# Fitting a nanobody to a bacterial HU protein

How can one binder suit a surface that is part oily and part charged? This site on HU, a bacterial DNA-binding protein, combined hydrophobic side chains, which favor burial, with charged ones, which need water or a polar partner.

Target sequence: MNKAELADALAERTNLPRKDSRAAVEALFDPETGLIAQALQRGEKVSLTGFGTFEVRERKARTARNPRTGMTIEVPATRAAAFRPGKGLKDGIARR

Starting nanobody: QVQLQESGGGLVQPGGSLRLSCAASGSVSFIIMMGWYRQVPGKERELVATITSRGKPLFADSARGRFTISRGNAKNTVYLQMNNLKPEDTAVYYCWSLALSSSLISTWGQGTQVTVSS

Co-folded model of the target and the binder:
Amino acid sequence: MNKAELADALAERTNLPRKDSRAAVEALFDPETGLIAQALQRGEKVSLTGFGTFEVRERKARTARNPRTGMTIEVPATRAAAFRPGKGLKDGIARR
Amino acid sequence: QVQLQESGGGLVQPGGSLRLSCAASGSVSFIIMMGWYRQVPGKERELVATITSRGKPLFADSARGRFTISRGNAKNTVYLQMNNLKPEDTAVYYCWSLALSSSLISTWGQGTQVTVSS
């Protein structure tokens, strides 16, 4: 299921016009200007009770030793978007 | 929980203008879109105009070209500017919001009467 298919399904469930449902999906999920992306860019989490949490995970820069060569290597800092599934979502999937 | 407070309805002559306003309060962090529906007695509510959190306005065909929808400085306020009003625009106008909290929730205002009559 892609964004267009999701929007069509949303329109059927909400009785919104298809244009409005597509605009709602973009308002949520657009990677630059959507509500979720904007919250993550500010360092905030998006928590949907029972479903899960969108968040940014950071790993600080550090040094490590290559176990094969013994040489010291630098591991740069990273930031990544992540989703942590909630109990309701996990339980529903496991019950299938 | 979102609460909606409408204002701006009233009586106006054909060809006249009105501006409706709606302020959202409460749990407003993830309002996806806000807008206006209208209802004539004996008919179902019909969509008039919406605006998303990104500022994109969408209009029903009956409203296109005569109405504009905008967001206030506080983002949780929307305005419907209605120009060149016709008797067919007579209805109760309801503010509406779609928000994401623990689920997808629609919220309605109490409605404001717009009457277009000479």

Numbering runs sequentially along each chain, not by an antibody scheme. The target's helices supplied nonpolar A23, A24, A27, L28 and L35 alongside charged K19, D20 and E26, while its strands added V46, L48 and F51. Every swap was in the binder, and each round was built on and compared with the best design so far. Nothing was measured in a laboratory: all structures and outcomes were model predictions.

## Round 1

Swapping F to E at position 30, S to L at 53, R to K at 54 and S to D at 102 was predicted to be strongly deleterious. The model found no reliable placement. Binder F30 had rested on the target's L35 and V46, a poor environment for a charge, but the swaps could not be judged separately.

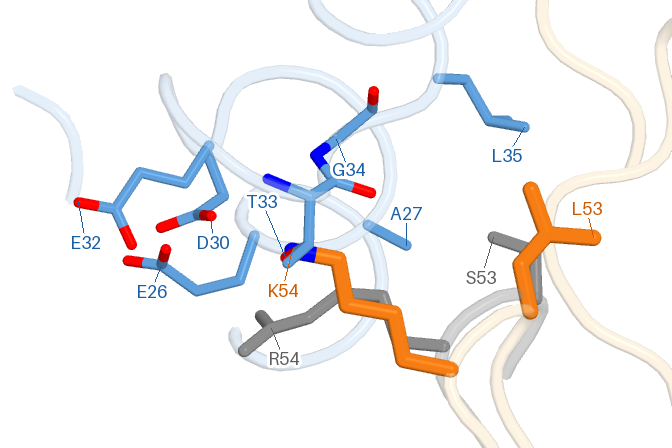
Swaps at 53 and 54, overlaid on the earlier pose near target E26, A27 and L35, with old side chains gray, new ones orange and target residues blue. Throughout, dashed lines are the polar contacts of just the one model drawn; only those that persist from model to model count as bonds in the text.

## Round 2

With F to Y at position 30, W to L at 96, L to G at 98 and S to I at 102, computed binding fell sharply. The binding geometry became uncertain. Binder W96 had covered target L16, and L98 had grazed L16 and A24, so shrinking both may have removed useful hydrophobic surface.

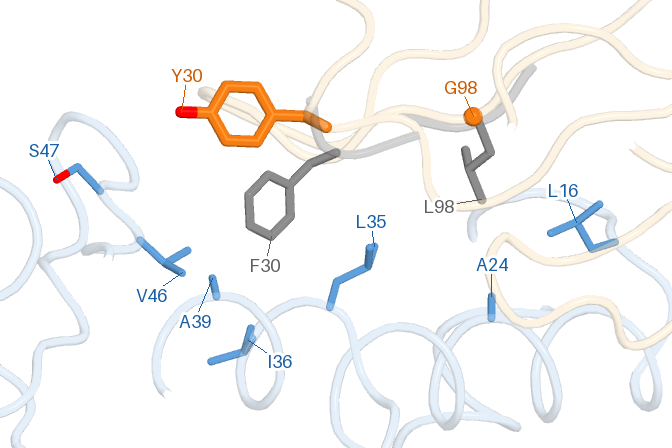
Swaps at 30 and 98, overlaid on the earlier pose near target L16, A24, L35 and V46.

## Round 3

L to F at position 98, alone, was computed to be unfavorable. The leucine had made only light contact with target L16 and A24. A rigid ring perhaps fitted that space poorly, although no dependable structure emerged to show it.

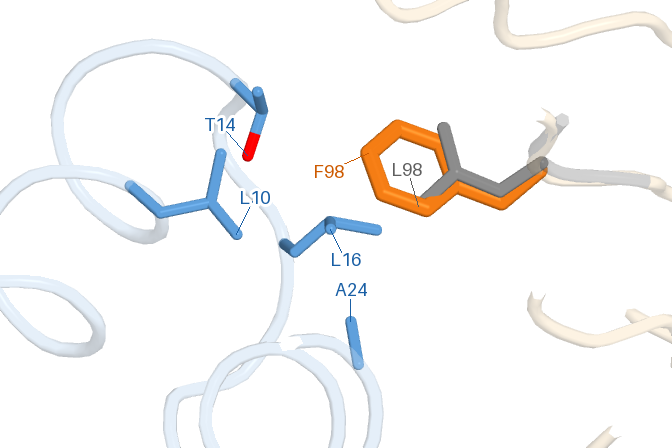
L to F at 98, with target L10, T14, L16 and A24.

## Round 4

Combining F to I at position 30, T to F at 52 and R to N at 54 made the nanobody much less likely to bind, by the model. Its position was left unresolved. Binder T52 had lain against target A23, where a ring might crowd the helix, and asparagine might not span the distance R54 had covered to target E26, A27 and T33.

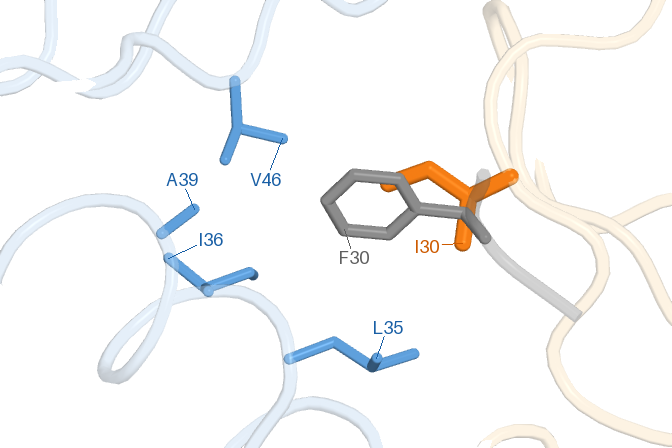
F to I at 30, with target L35, I36, A39 and V46.

## Round 5

After the single swap of S to D at position 102, computed binding dropped steeply. The serine had only brushed target T49, and the variant could not be placed reliably, so the contacts did not explain the loss. This swap may have been enough to account for round 1.

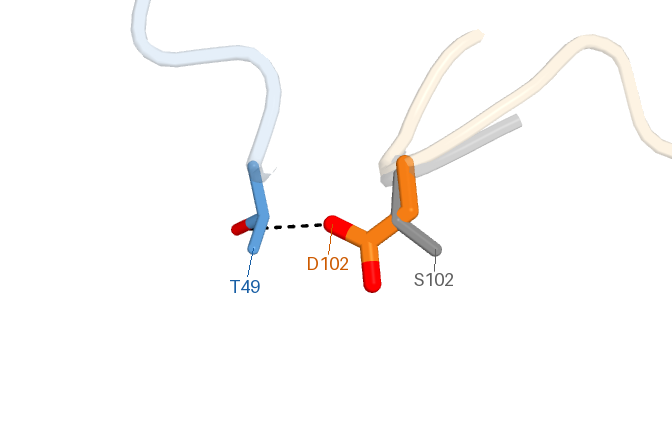
S to D at 102, with target T49.

## Round 6

F to V at position 30, I to Y at 31 and L to K at 58 proved far inferior by the score. No trustworthy complex formed. Valine offered less surface to target L35 and V46, while lysine, replacing a leucine that had lain along target K19 and D20, risked repulsion from K19.

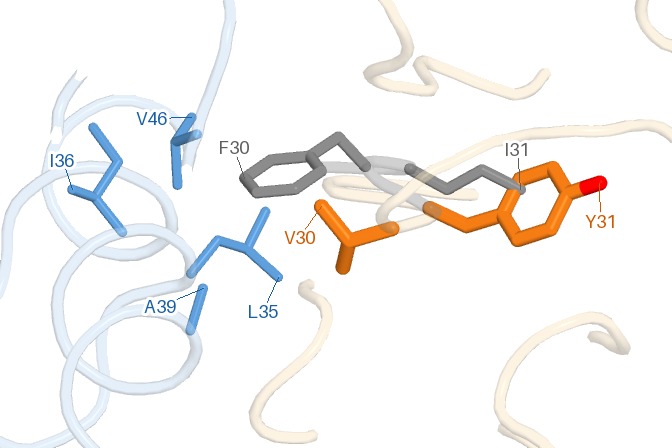
Swaps at 30 and 31, overlaid on the earlier pose near target L35 and V46.

## Round 7

Swapping F to Y at position 30, S to I at 53, S to T at 101 and S to Y at 102 was computed to be very unfavorable. The docking became unclear. Binder F30 and S53 had both met target L35, and enlarging them together may have crowded it.

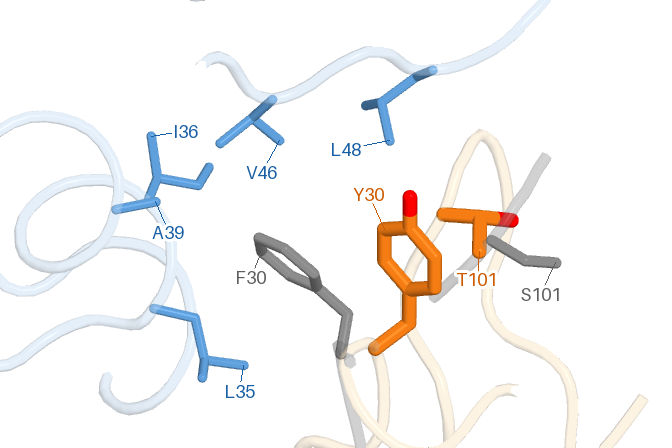
Swaps at 30 and 101, overlaid on the earlier pose near target L35, V46 and L48.

## Round 8

I to V at position 32, T to N at 52, W to F at 96 and S to A at 101 sent computed binding far down. The model could not settle on an arrangement. Binder I32 had covered target A24 and L28, and W96 had covered L16, so even these conservative trims may have loosened the fit.

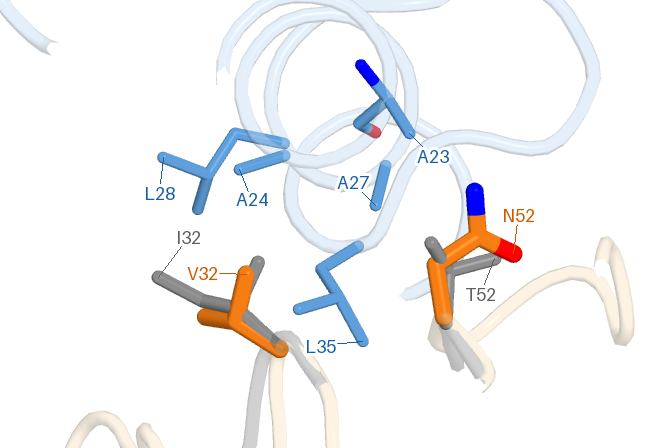
Swaps at 32 and 52, overlaid on the earlier pose near target A23, A24 and L28.

## Round 9

The combination of M to H at position 33, S to Y at 53 and R to L at 54 was predicted to be highly deleterious. No credible pose remained. Histidine may have been too rigid to follow M33 across target D20 and A24, or tyrosine too large beside target L35.

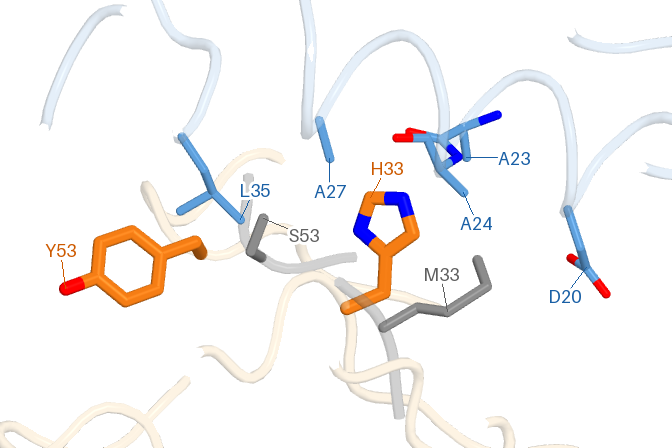
Swaps at 33 and 53, with target D20, A23, A24 and L35.

## Round 10

F to M at position 30, alone, was predicted to be beneficial. Methionine kept the ring's contacts with target L35 and V46. Since the partners were the same, the gain may have come from a flexible chain settling more comfortably between them. This variant became the best design so far.

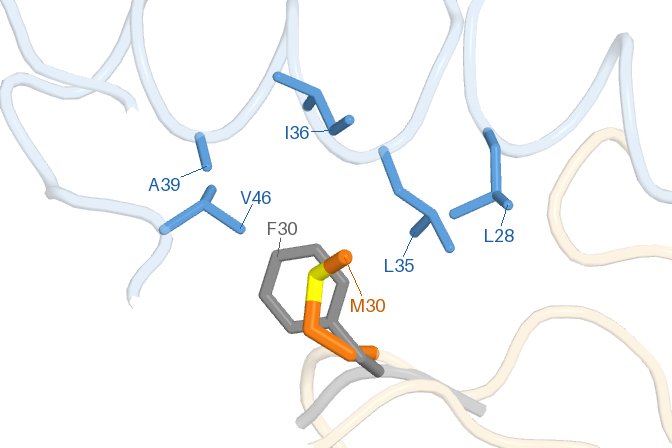
F to M at 30, with target L28, L35 and V46.

## Round 11

S to K at position 101 was predicted to be roughly neutral. Both side chains merely skimmed target L48, suggesting that the added charge stayed in water. The swap was not kept.

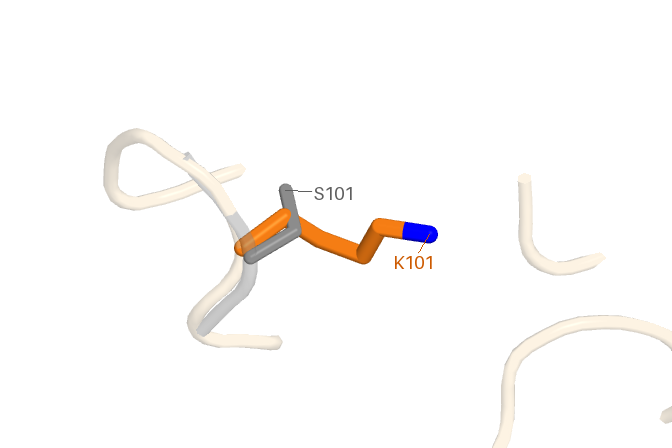
S to K at 101, with no target residue close enough to draw.

## Round 12

With S to A at position 53, R to I at 54 and L to W at 100, computed binding went up. Binder A53 stayed against target L35. I54 gave up arginine's salt bridge to target E26 and its hydrogen bonds, lying instead on A27 and L35. W100 exchanged target L28 for F51, kept L48 and hydrogen-bonded to the T49 backbone, while binder M30 picked up L28.

Broader hydrophobic burial plausibly outweighed the lost polar contacts, though no swap could be credited alone. All three were carried forward.

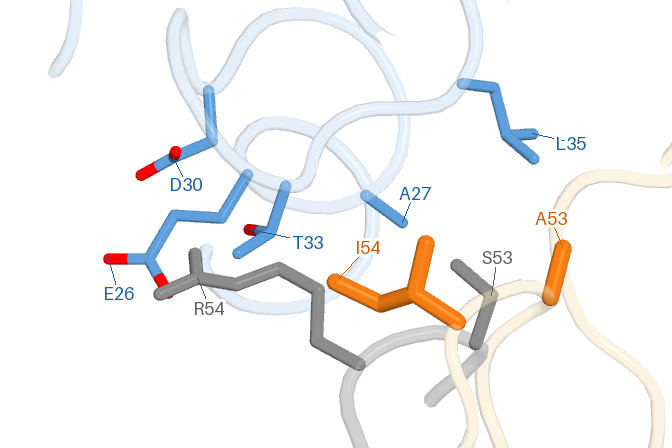
Swaps at 53 and 54, with target E26, A27, T33 and L35.

## Round 13

M to A at position 33 left the nanobody far less likely to bind, by the model. Methionine had stretched across target D20 and A24, and without it the placement became unreliable. A lone methyl group probably left a gap against the helix.

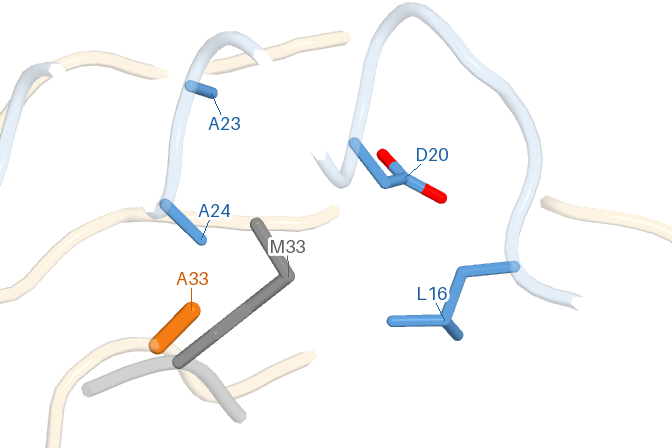
M to A at 33, with target D20, A23 and A24.

## Round 14

A to I at position 53, I to Y at 54 and W to Q at 100 were together computed to be strongly unfavorable. The complex lost definition. The first two added bulk near target L35, and the third put a polar amide where tryptophan had covered target L48 and F51. Either change could have contributed.

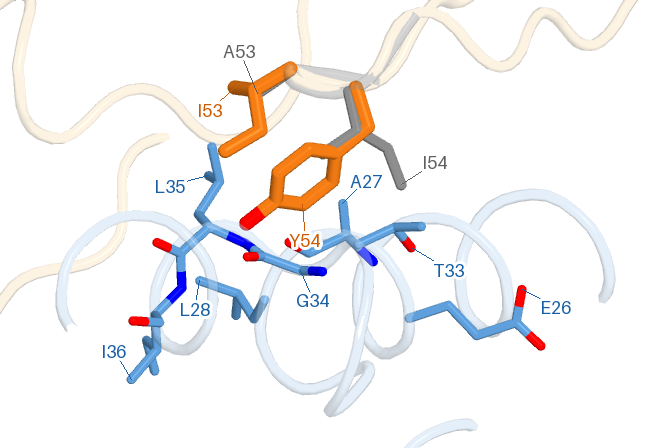
Swaps at 53 and 54, overlaid on the earlier pose near target A27, T33 and L35.

## Round 15

The variant with I to Y at position 32, I to M at 54 and S to P at 101 was greatly inferior by the score. Its orientation was uncertain. Tyrosine may have overfilled the space binder I32 had occupied at target A24 and L28, or proline may have distorted CDR3.

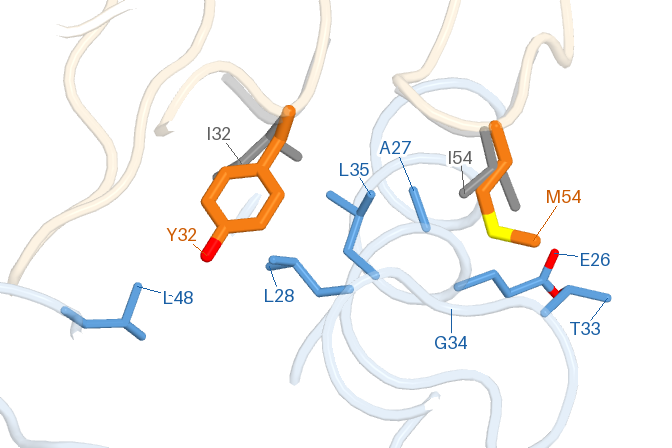
Swaps at 32 and 54, overlaid on the earlier pose near target A27, L28 and L35.

## Round 16

Swapping P to A at position 57, L to N at 58, F to R at 59 and S to G at 103 was computed to be favorable. Binder N58 kept leucine's contact with target K19, left A23 and hydrogen-bonded to D20. Position 59 lost a backbone hydrogen bond to K19, and neither it nor 57 held a steady contact. G103 grazed target T49, while M30 shifted from target L28 and L35 to V46.

An amide plausibly suited this charged patch, but a change in loop shape could also have mattered. All four swaps were retained.

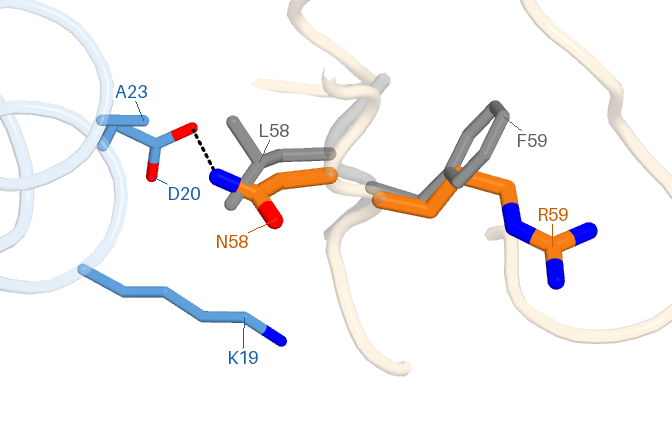
Swaps at 58 and 59, with target K19, D20 and A23.

## Round 17

T to Y at position 52, I to V at 54, N to T at 58 and G to D at 103 were predicted to be severely deleterious. No convincing structure resulted. Tyrosine may have clashed where binder T52 had met target A23 and A27, and threonine may have missed N58's hydrogen bond to D20.

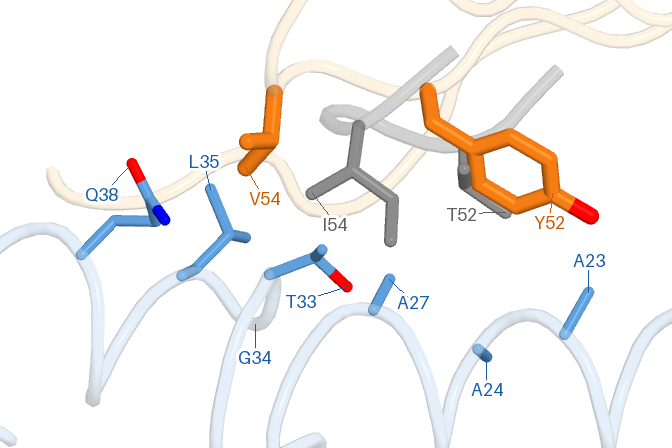
Swaps at 52 and 54, with target A23, A27, T33 and L35.

## Round 18

With M to I at position 33, N to L at 58 and W to L at 100, computed binding stayed about level. Binder I33 retained only target A24, and L58 touched D20 without a hydrogen bond. L100 traded target F51 for L28 while keeping L48, which binder M30 lost. Hydrophobic coverage apparently remained adequate, but the swaps were not adopted.

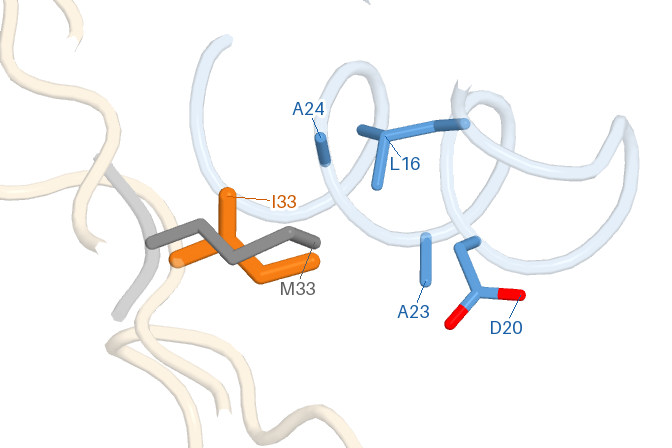
M to I at 33, with target D20, A23 and A24.

## What this target wanted

The best design overall came from round 16 and combined its swaps with those of rounds 10 and 12. It was far superior to the start by the score, though its predicted interface was only moderately certain.

Final nanobody: QVQLQESGGGLVQPGGSLRLSCAASGSVSMIIMMGWYRQVPGKERELVATITAIGKANRADSARGRFTISRGNAKNTVYLQMNNLKPEDTAVYYCWSLAWSSGLISTWGQGTQVTVSS

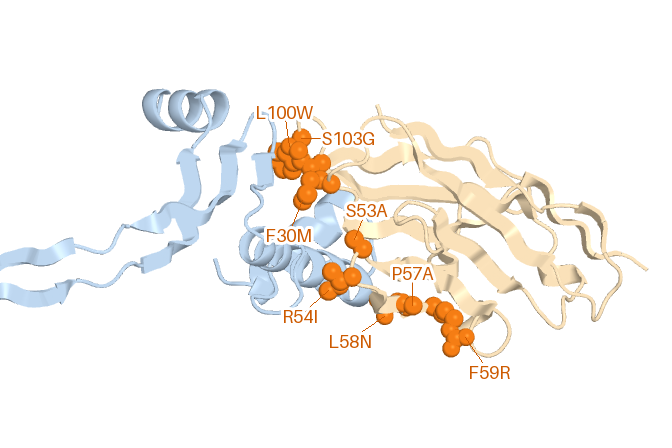
The final complex, with the target pale blue, the binder pale orange and side chains that differ from the start as orange spheres.

The predictions favored a closely fitted hydrophobic center. Binder M30 met target V46 and L48, I32 covered A24 and L28, and position 33 needed more nonpolar bulk than alanine against A24. Compact T52 and A53, with aliphatic I54, followed target A23, A27 and L35. At the ends, binder W96 covered L16 and W100 covered L48 and F51, although leucine also served at 100.

Polar groups suited the charged edge, where binder T50 and N58 hydrogen-bonded to target D20 and K56 formed a salt bridge with E26. The bond from 58 appeared dispensable.

The clearest things to avoid, by the model, were alanine at binder position 33, aspartate at 102 and, less severely, phenylalanine at 98. Large side chains at 52 and 53 were also suspect, but were only tried alongside other swaps.